# Minibinder against an archaeal pyridoxamine 5'-phosphate oxidase N-terminal domain-containing protein

The target is a pyridoxamine 5'-phosphate oxidase N-terminal domain-containing protein from Archaea, possibly one domain of a longer chain. The binder is a 66-residue, three-helix minibinder.

Target sequence: MIHSRLPSEVEEVLEGAMVAVLTAVNQRGEAVSHPMLPLYDREKGLLYFTSSILFSKKLNHIKRNPRVSVLISNRDYIRSRSYHVVQVKGEARVLDQDLSSGWQWLLPLWRKKEPYIDAFLKRRFALPLFWERAVIEVQPRKVAVWRGGDLDSEPELHVLGEKL

Starting binder sequence: MKSIDEILDEFLEQFFKTVKEVIKENEDSDDDSELKAEIYKKFEKIFKKYNSELLAYLFYFLIRML

Co-folded model of the target and the binder:
């Protein structure tokens, strides 16, 4: 496979980000931005989010138009050795075949970022809000990196994926 | 005096009630971001009442999960 991997420092930003702005296009062709918790699987090189099924409009937007952008830019919400601004352009899939458990394999990544997730998981009155979830899987295709957050500089560009 | 768990239960119960109300009141909404904005508006008064950094943090965390 000749698929490029992102530099380790960039992957550390993706792993350490506590918020990412996920932008998708709605049915009117408008960009709609959603601050979400990113979950980066470094082995797969894929970026994940989970969404309550009660907030399913963005899921329908993505099913209609899979092109998304993900921005990580807030220094205060990145737990990594180095700060970079990272923009991921890619294609998203909605994985909703098993709303009750199909997202639970992400829990190890989720718990590393937010140990309070267990407090939500033990509370029955939170159904279906917490336990009926779809997964948003983002395949990165083009990644722009502004090292140190220097927005006046030309970004590093990484073209990824198995686009043939 | 309320325990940490009791405070969390009250907050989460109120949050869930609010989310359900907003969803029902805004069935015609085009975007989840509009629903989140309405949730924030309803919780603004609650934050003033408690003036708690912990509850503000939990709200911000929960919003990112929706």
């Amino acid at each position: 496979m000749i698929h490029s991997r992102l530099p380790s420092e960039v992957e550390e930003v993706l792993e350490g980000a506590m918020v990412a702005v996920l932008t998708a296009v709605n049915q009117r062709g408008e960009a709609v931005s959603h601050p979400m918790l990113p979950l980066y699987d470094r082995e797969k090189g894929l970026l994940y989010f989970t969404s309550s099924i009660l907030f399913s409009k963005k899921l329908n937007h993505i099913k209609r138009n899979p092109r998304v952008s993900v921005l990580i830019s807030n220094r205060d919400y990145i737990r990594s050795r180095s700060y970079h601004v990272v923009q991921v352009k890619g294609e998203a899939r909605v994985l909703d075949q098993d709303l009750s458990s199909g997202w639970q394999w992400l829990l190890p990544l989720w718990r590393k970022k937010e140990p309070y997730i267990d407090a939500f998981l033990k509370r029955r009155f939170a159904l279906p809000l917490f336990w009926e979830r779809a997964v948003i899987e983002v395949q990165p295709r083009k990644v722009a990196v502004w090292r140190g957050g220097d927005l006046d500089s030309e970004p590093e560009l990484h073209v990824l994926g198995e686009k043939l | 005096m309320k325990s940490i768990d009791e405070i969390l239960d009250e907050f989460l119960e109120q949050f869930f009630k609010t989310v359900k109300e907003v969803i029902k009141e805004n069935e015609d909404s085009d975007d989840d971001s509009e629903l989140k904005a309405e949730i924030y508006k309803k919780f603004e008064k609650i934050f003033k009442k408690y003036n708690s950094e912990l509850l503000a943090y939990l709200f911000y965390f929960l919003i990112r999960m929706l």

All structures here are computer models, and every effect described is a model's judgement of the interface, not a measurement.

## How the starting design sits

Helix 1 of the binder lies over target residues F120, R123, F125 and L129. Its acids D5 and D9 form salt bridges with target R123, while L12, F15 and F16 cover the greasy surface around it. The loop after helix 1 and the start of helix 2 face a polar stretch of the target, N26 to E30 and K57 to K58, and the rest of helix 2 leans on target F55. Helix 3 brings Y57, L58, F61, L62 and M65 against target E114, Y116, I117, F120 and F130.

## The loop and the start of helix 2

The D31->R + L35->V mutant changes a loop residue and a helix 2 residue. In the parent, D31 hydrogen-bonds to target N26 and touches V32, though it also sits near the like-charged E30; L35 packs against target F55. The double swap is predicted to weaken binding, and the parent stays. The model does not place this mutant reliably on the target, so the contacts cannot explain the loss.

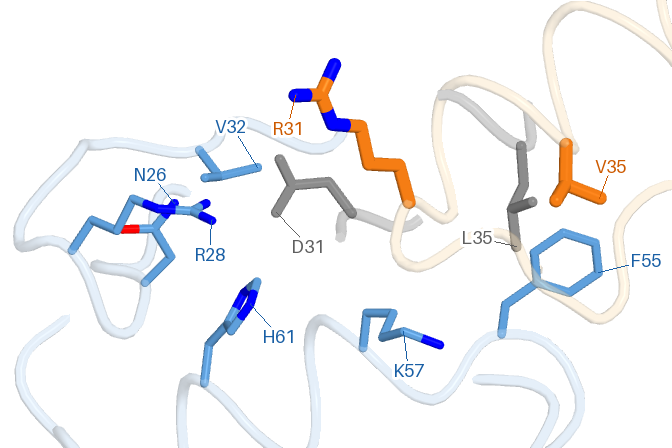
D31->R + L35->V near target residues N26, R28, V32, F55, K57 and H61, with the old side chains gray, the new ones orange and the target blue. Dashes in these pictures mark polar contacts in a single prediction; the discussion ignores those that don't recur across predictions.

The E13->N + D30->Q mutant removes two acids. E13, on helix 1, rests against target F125, and D30, in the loop, forms a salt bridge with target R28. The prediction shows practically no change, so the parent is kept. N13 has no steady contact with the target, and Q30 still touches R28 but, being neutral, cannot form the salt bridge. Neither contact looks decisive in this background.

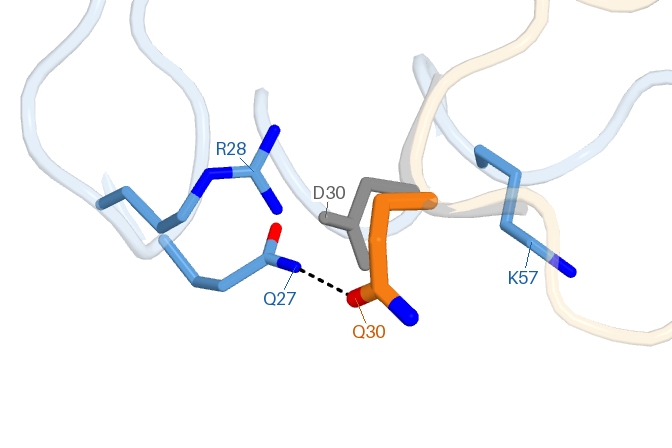
D30->Q beside target residues Q27, R28 and K57.

## Helix 3 near Y77 and Y116

The L58->M + Y60->V mutant alters two helix 3 residues. L58 packs on target Y116, and Y60 on target Y77. The predicted effect is neutral, and the parent remains in place. M58 shifts its contact to target F120, while the smaller V60 hardly reaches Y77. One reading is that one nonpolar side chain can stand in for another at position 58.

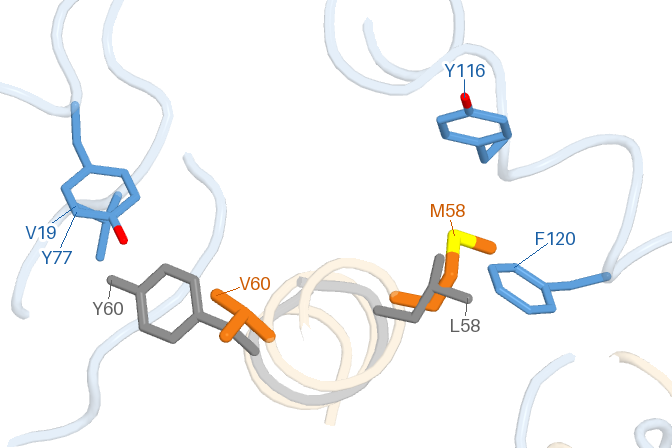
L58->M + Y60->V near target residues V19, Y77, Y116 and F120.

## Helix 1 over F120, R123 and F125

The L12->V + S29->V mutant pairs a helix 1 swap with a loop swap. L12 packs on target F120, R123 and F125; S29 offers its backbone to target K57 in a hydrogen bond. This mutant comes out ahead in the prediction and becomes the new parent. V12 keeps F120 and F125 and adds target F130, and V29 keeps the backbone bond. A compact nonpolar residue plausibly suits the spot at 12, but the two swaps are not separated.

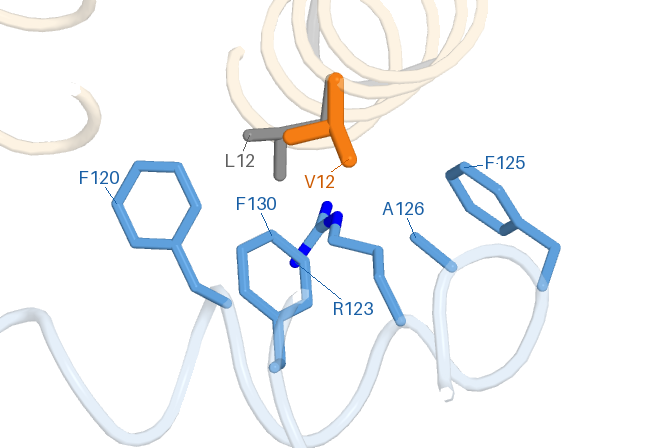
L12->V against target residues F120, R123, F125, A126 and F130.

## The C-terminal end

The M65->G + L66->H mutant changes the binder's last two residues. M65 packs on target W110, I117, F130 and R133 and makes a backbone hydrogen bond to R133. L66 packs on target F55 and makes backbone hydrogen bonds to S51, S52 and K58. Together the swaps are predicted to destabilize the complex, so the parent is unchanged. G65 retains only its backbone bond, while H66 still has several neighbours, including F55, L129 and F130. The likelier cost is at 65, where glycine has no side chain to cover the nonpolar surface.

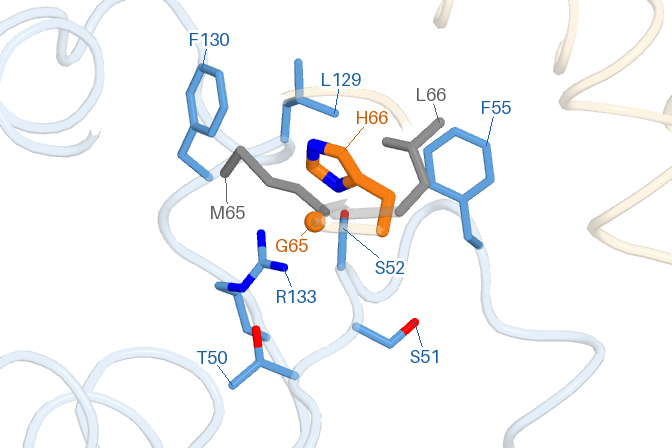
M65->G + L66->H near target residues T50, S51, S52, F55, L129, F130 and R133.

## The start of helix 1 and the loop beside R28

The I4->F + D30->E mutant touches both ends of the first helix and loop segment. I4 has no steady contact with the target. D30 forms a salt bridge with target R28, a hydrogen bond to Q27 and a backbone hydrogen bond to H61. The pair is predicted to strengthen binding, and this mutant is the parent from here on. F4 now packs on target Y116, and E30 holds both the salt bridge and the bond to H61, despite lying near the target's own E30. The added aromatic contact may help, though the gain belongs to the pair.

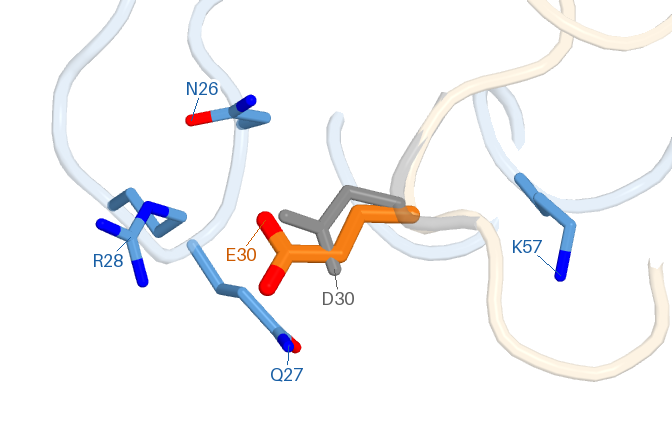
D30->E near target residues N26, Q27, R28 and K57.

## Polar anchors at D32 and R64

The D32->L + R64->K mutant replaces two polar residues. D32, opening helix 2, forms a salt bridge with target K58, and its side chain hydrogen-bonds to the backbone of K57 and K58. R64, on helix 3, bonds to the backbone of target M18, packs on V19 and M36, and forms a salt bridge with E114. The mutant is predicted to bind far more weakly, and the parent stands. L32 turns to target H34 and F55, with backbone bonds to S33 and H34, and K64 keeps only the link to E114. Leucine cannot replace the charge that pairs with K58, which probably contributes to the loss.

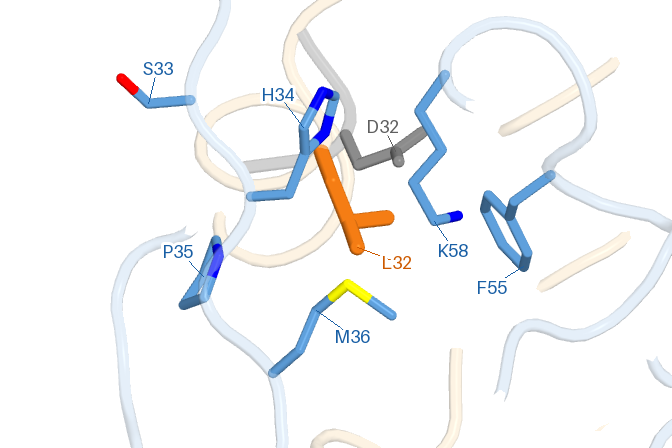
D32->L near target residues S33, H34, P35, M36, F55 and K58, with the old binder laid onto the new pose.

## D5 and target R123

The D5->L mutant is a single swap on helix 1. D5 forms a salt bridge with target R123 and a backbone hydrogen bond to the same residue. The predicted effect is negative, and the parent is retained. L5 scarcely meets R123. The simplest inference is that an uncharged side chain gives up the attraction to this arginine.

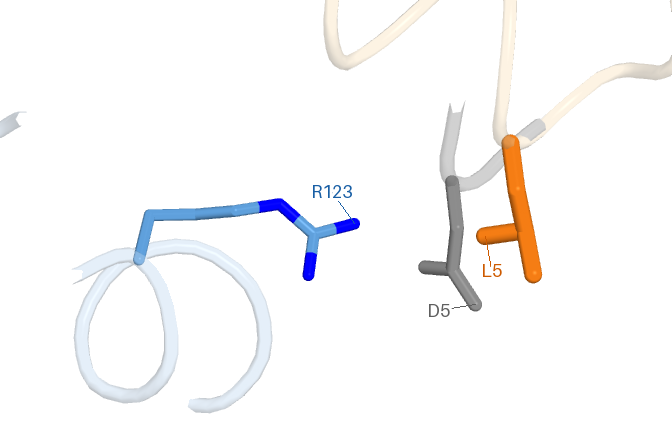
D5->L beside target residue R123.

The D5->A + V12->I mutant removes the same acid and enlarges V12, which packs on target F120, R123, F125 and F130. It comes out behind in the prediction, leaving the parent as it was. A5 again has little hold on R123, and I12 keeps all its neighbours except F130. Loss of the acid fits the result, but any share from I12 is unknown.

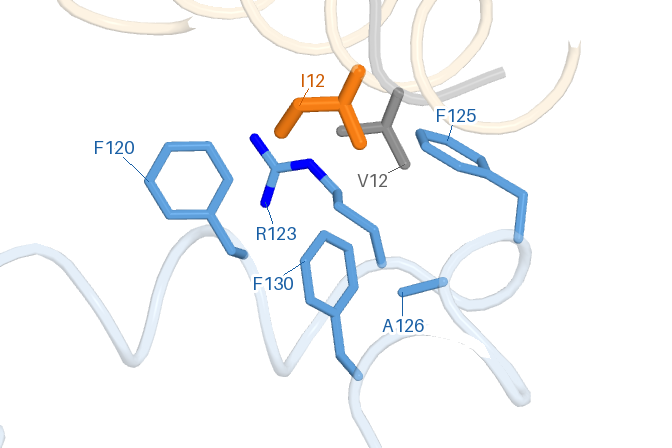
V12->I against target residues F120, R123, F125, A126 and F130.

## Target Y116, F55 and the loop near K57

The F4->W + I39->M mutant swaps one ring for a larger one and one nonpolar chain for another. F4 packs on target Y116, and I39, on helix 2, on F55. The two swaps are predicted to leave binding about level, and the parent carries on. W4 has no steady contact, while M39 still covers F55. Methionine seems an acceptable nonpolar substitute at 39.

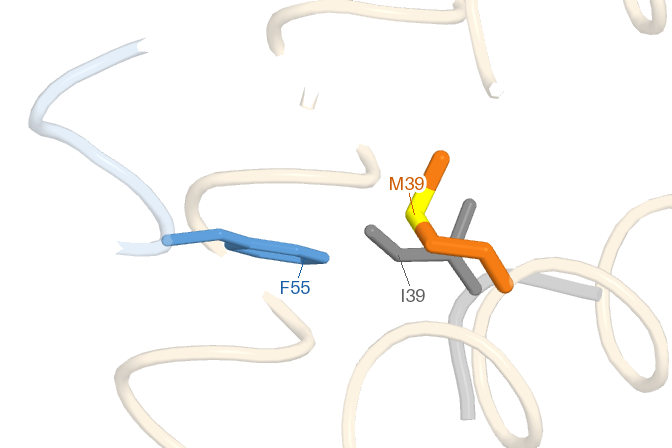
I39->M against target residue F55.

The E27->Q mutant changes a loop residue that only grazes target K57. The complex is predicted to be about as stable as before, so the parent is not replaced. Q27 grazes K57 in the same way. With so little contact on either side of the swap, the binder's charge here appears to matter little.

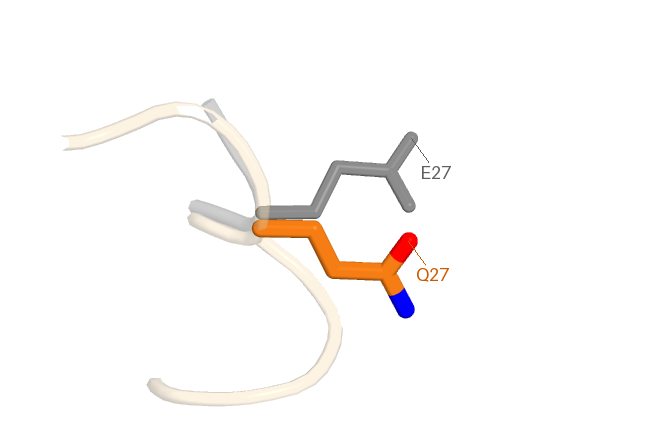
E27->Q in the binder loop, with no target residue close enough to be drawn.

## Charge in the helix 1 core

The F4->M + V12->R mutant acts on two helix 1 residues: F4 packs on target Y116, and V12 on F120, R123, F125 and F130. It is predicted to destabilize the complex strongly, and the parent stays. M4 has no steady contact. R12 keeps F120 but sits close to target R123, and D5 loses both its bonds to R123. Repulsion between two positive charges is a likely contributor.

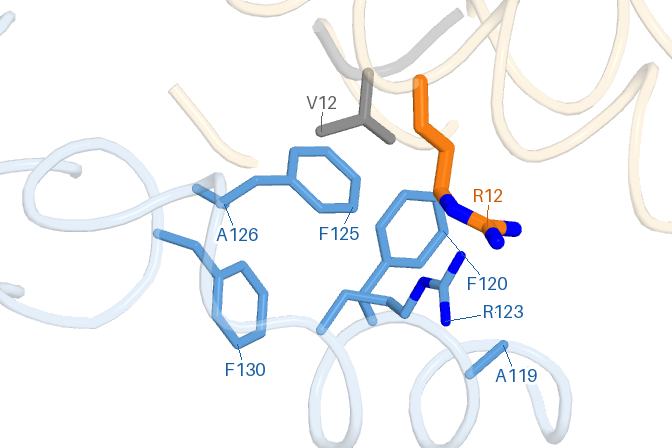
V12->R among target residues A119, F120, R123, F125, A126 and F130.

## Helix 3 over E114, I117 and F120

The F15->V + F61->W mutant trims helix 1 and enlarges helix 3. F15 packs on target L129, and F61 on E114, I117 and F120. The pair is predicted to bind more weakly, so the parent holds. V15 barely reaches L129, whereas W61 keeps all three neighbours and adds W110. The shortened side chain at 15 may be part of the cost, but the larger ring at 61 cannot be cleared.

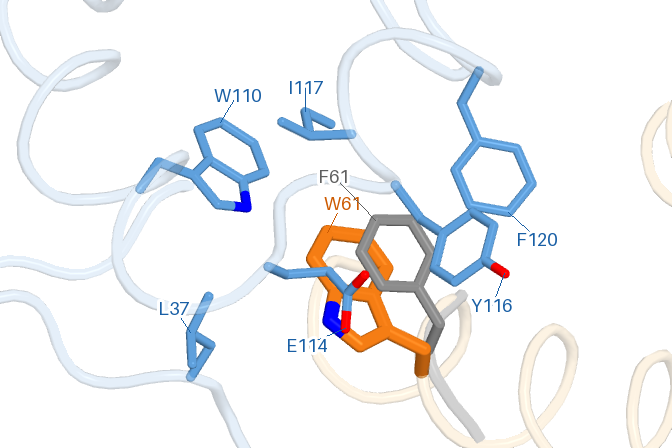
F61->W near target residues L37, W110, E114, Y116, I117 and F120.

The L58->K + F61->V mutant places a charge beside a smaller nonpolar residue. L58 packs on target F120, and F61 on E114, I117 and F120. The predicted effect is strongly negative, and the parent is kept. K58 gains a salt bridge with target E114 and touches Y116 and F120; V61 keeps E114 and F120. These contacts do not explain the size of the loss.

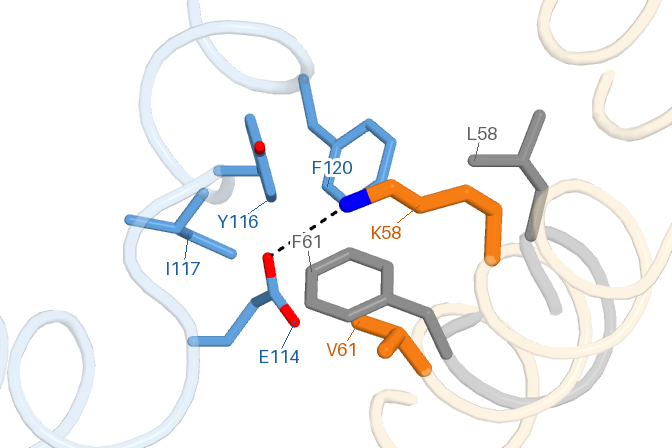
L58->K + F61->V near target residues E114, Y116, I117 and F120.

The F61->V mutant makes the second of those swaps alone, in the same parent. It is predicted to bind more tightly and becomes the new parent. V61 gives up I117 but keeps E114 and F120, and binder L54 now reaches target Y116. Less bulk may suit this spot, though the contacts alone do not prove it. The comparison also assigns the previous mutant's loss to L58->K in the presence of V61.

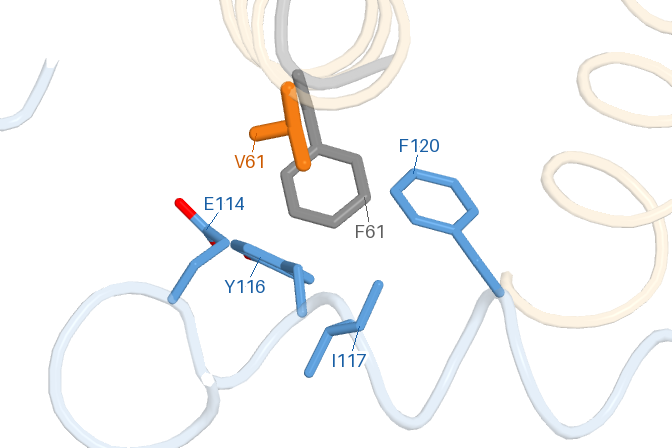
F61->V near target residues E114, Y116, I117 and F120.

## D5 and I39 together

The D5->E + I39->D mutant lengthens one acid and introduces another. D5 holds target R123 through a salt bridge and a backbone bond; I39 packs on F55. The mutant is predicted to weaken binding, and the parent remains. E5 keeps both links to R123 and adds a salt bridge with K122, but D39 has no steady contact. Putting a charge where a nonpolar side chain met F55 is the likelier problem.

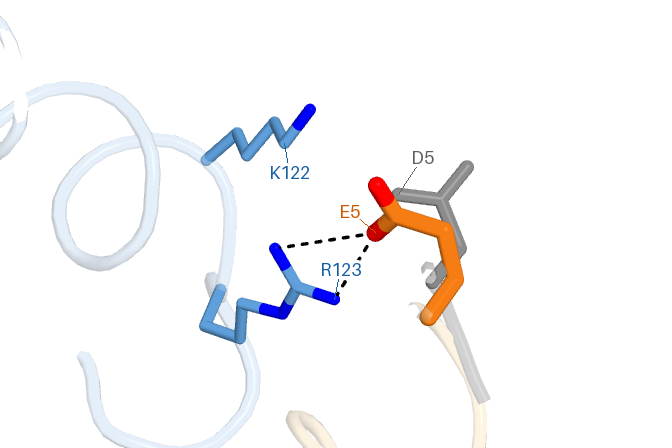
D5->E near target residues K122 and R123.

## The best design

The best design is the F61->V mutant, which also carries I4->F, L12->V, S29->V and D30->E. It is predicted to bind far more tightly than the starting design.

Final binder sequence: MKSFDEILDEFVEQFFKTVKEVIKENEDVEDDSELKAEIYKKFEKIFKKYNSELLAYLFYVLIRML

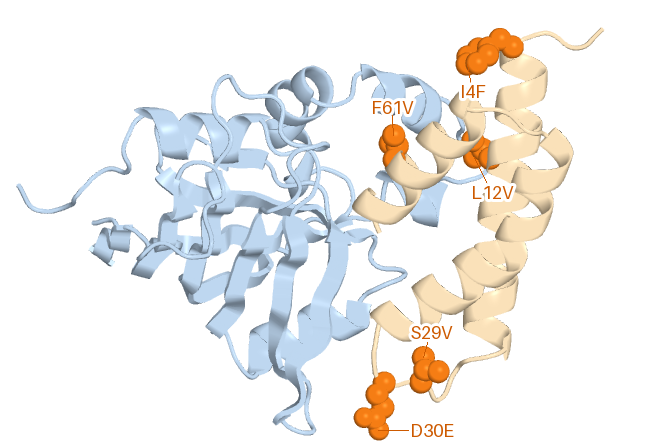
The whole final complex, target pale blue and binder pale orange, with the side chains that differ from the start as orange spheres.

## What this target wants from a binder

The predictions favor an acid at position 5 to pair with target R123: leucine alone costs binding, and alanine fits the same pattern. Glutamate keeps the pairing, but its own effect is untested. Position 12 favors a small nonpolar side chain facing F120, F125 and F130, and a positive charge near R123 is best avoided.

On helix 3, valine at 61 is the clearest single gain. Position 58 should stay nonpolar, since lysine is costly there even with a salt bridge to E114. Methionine at 65 looks worth keeping for its cover over W110, I117 and F130, although it was only tested together with L66.

Around the loop and helix 2, an acid at 32 facing K58 and a nonpolar residue at 39 facing F55 are both favored, with some doubt because their swaps came in pairs. An acid at 30 can pair with R28, but glutamine there, tested with another swap, made little difference. Phenylalanine at 4 can reach Y116, though its separate value is unknown.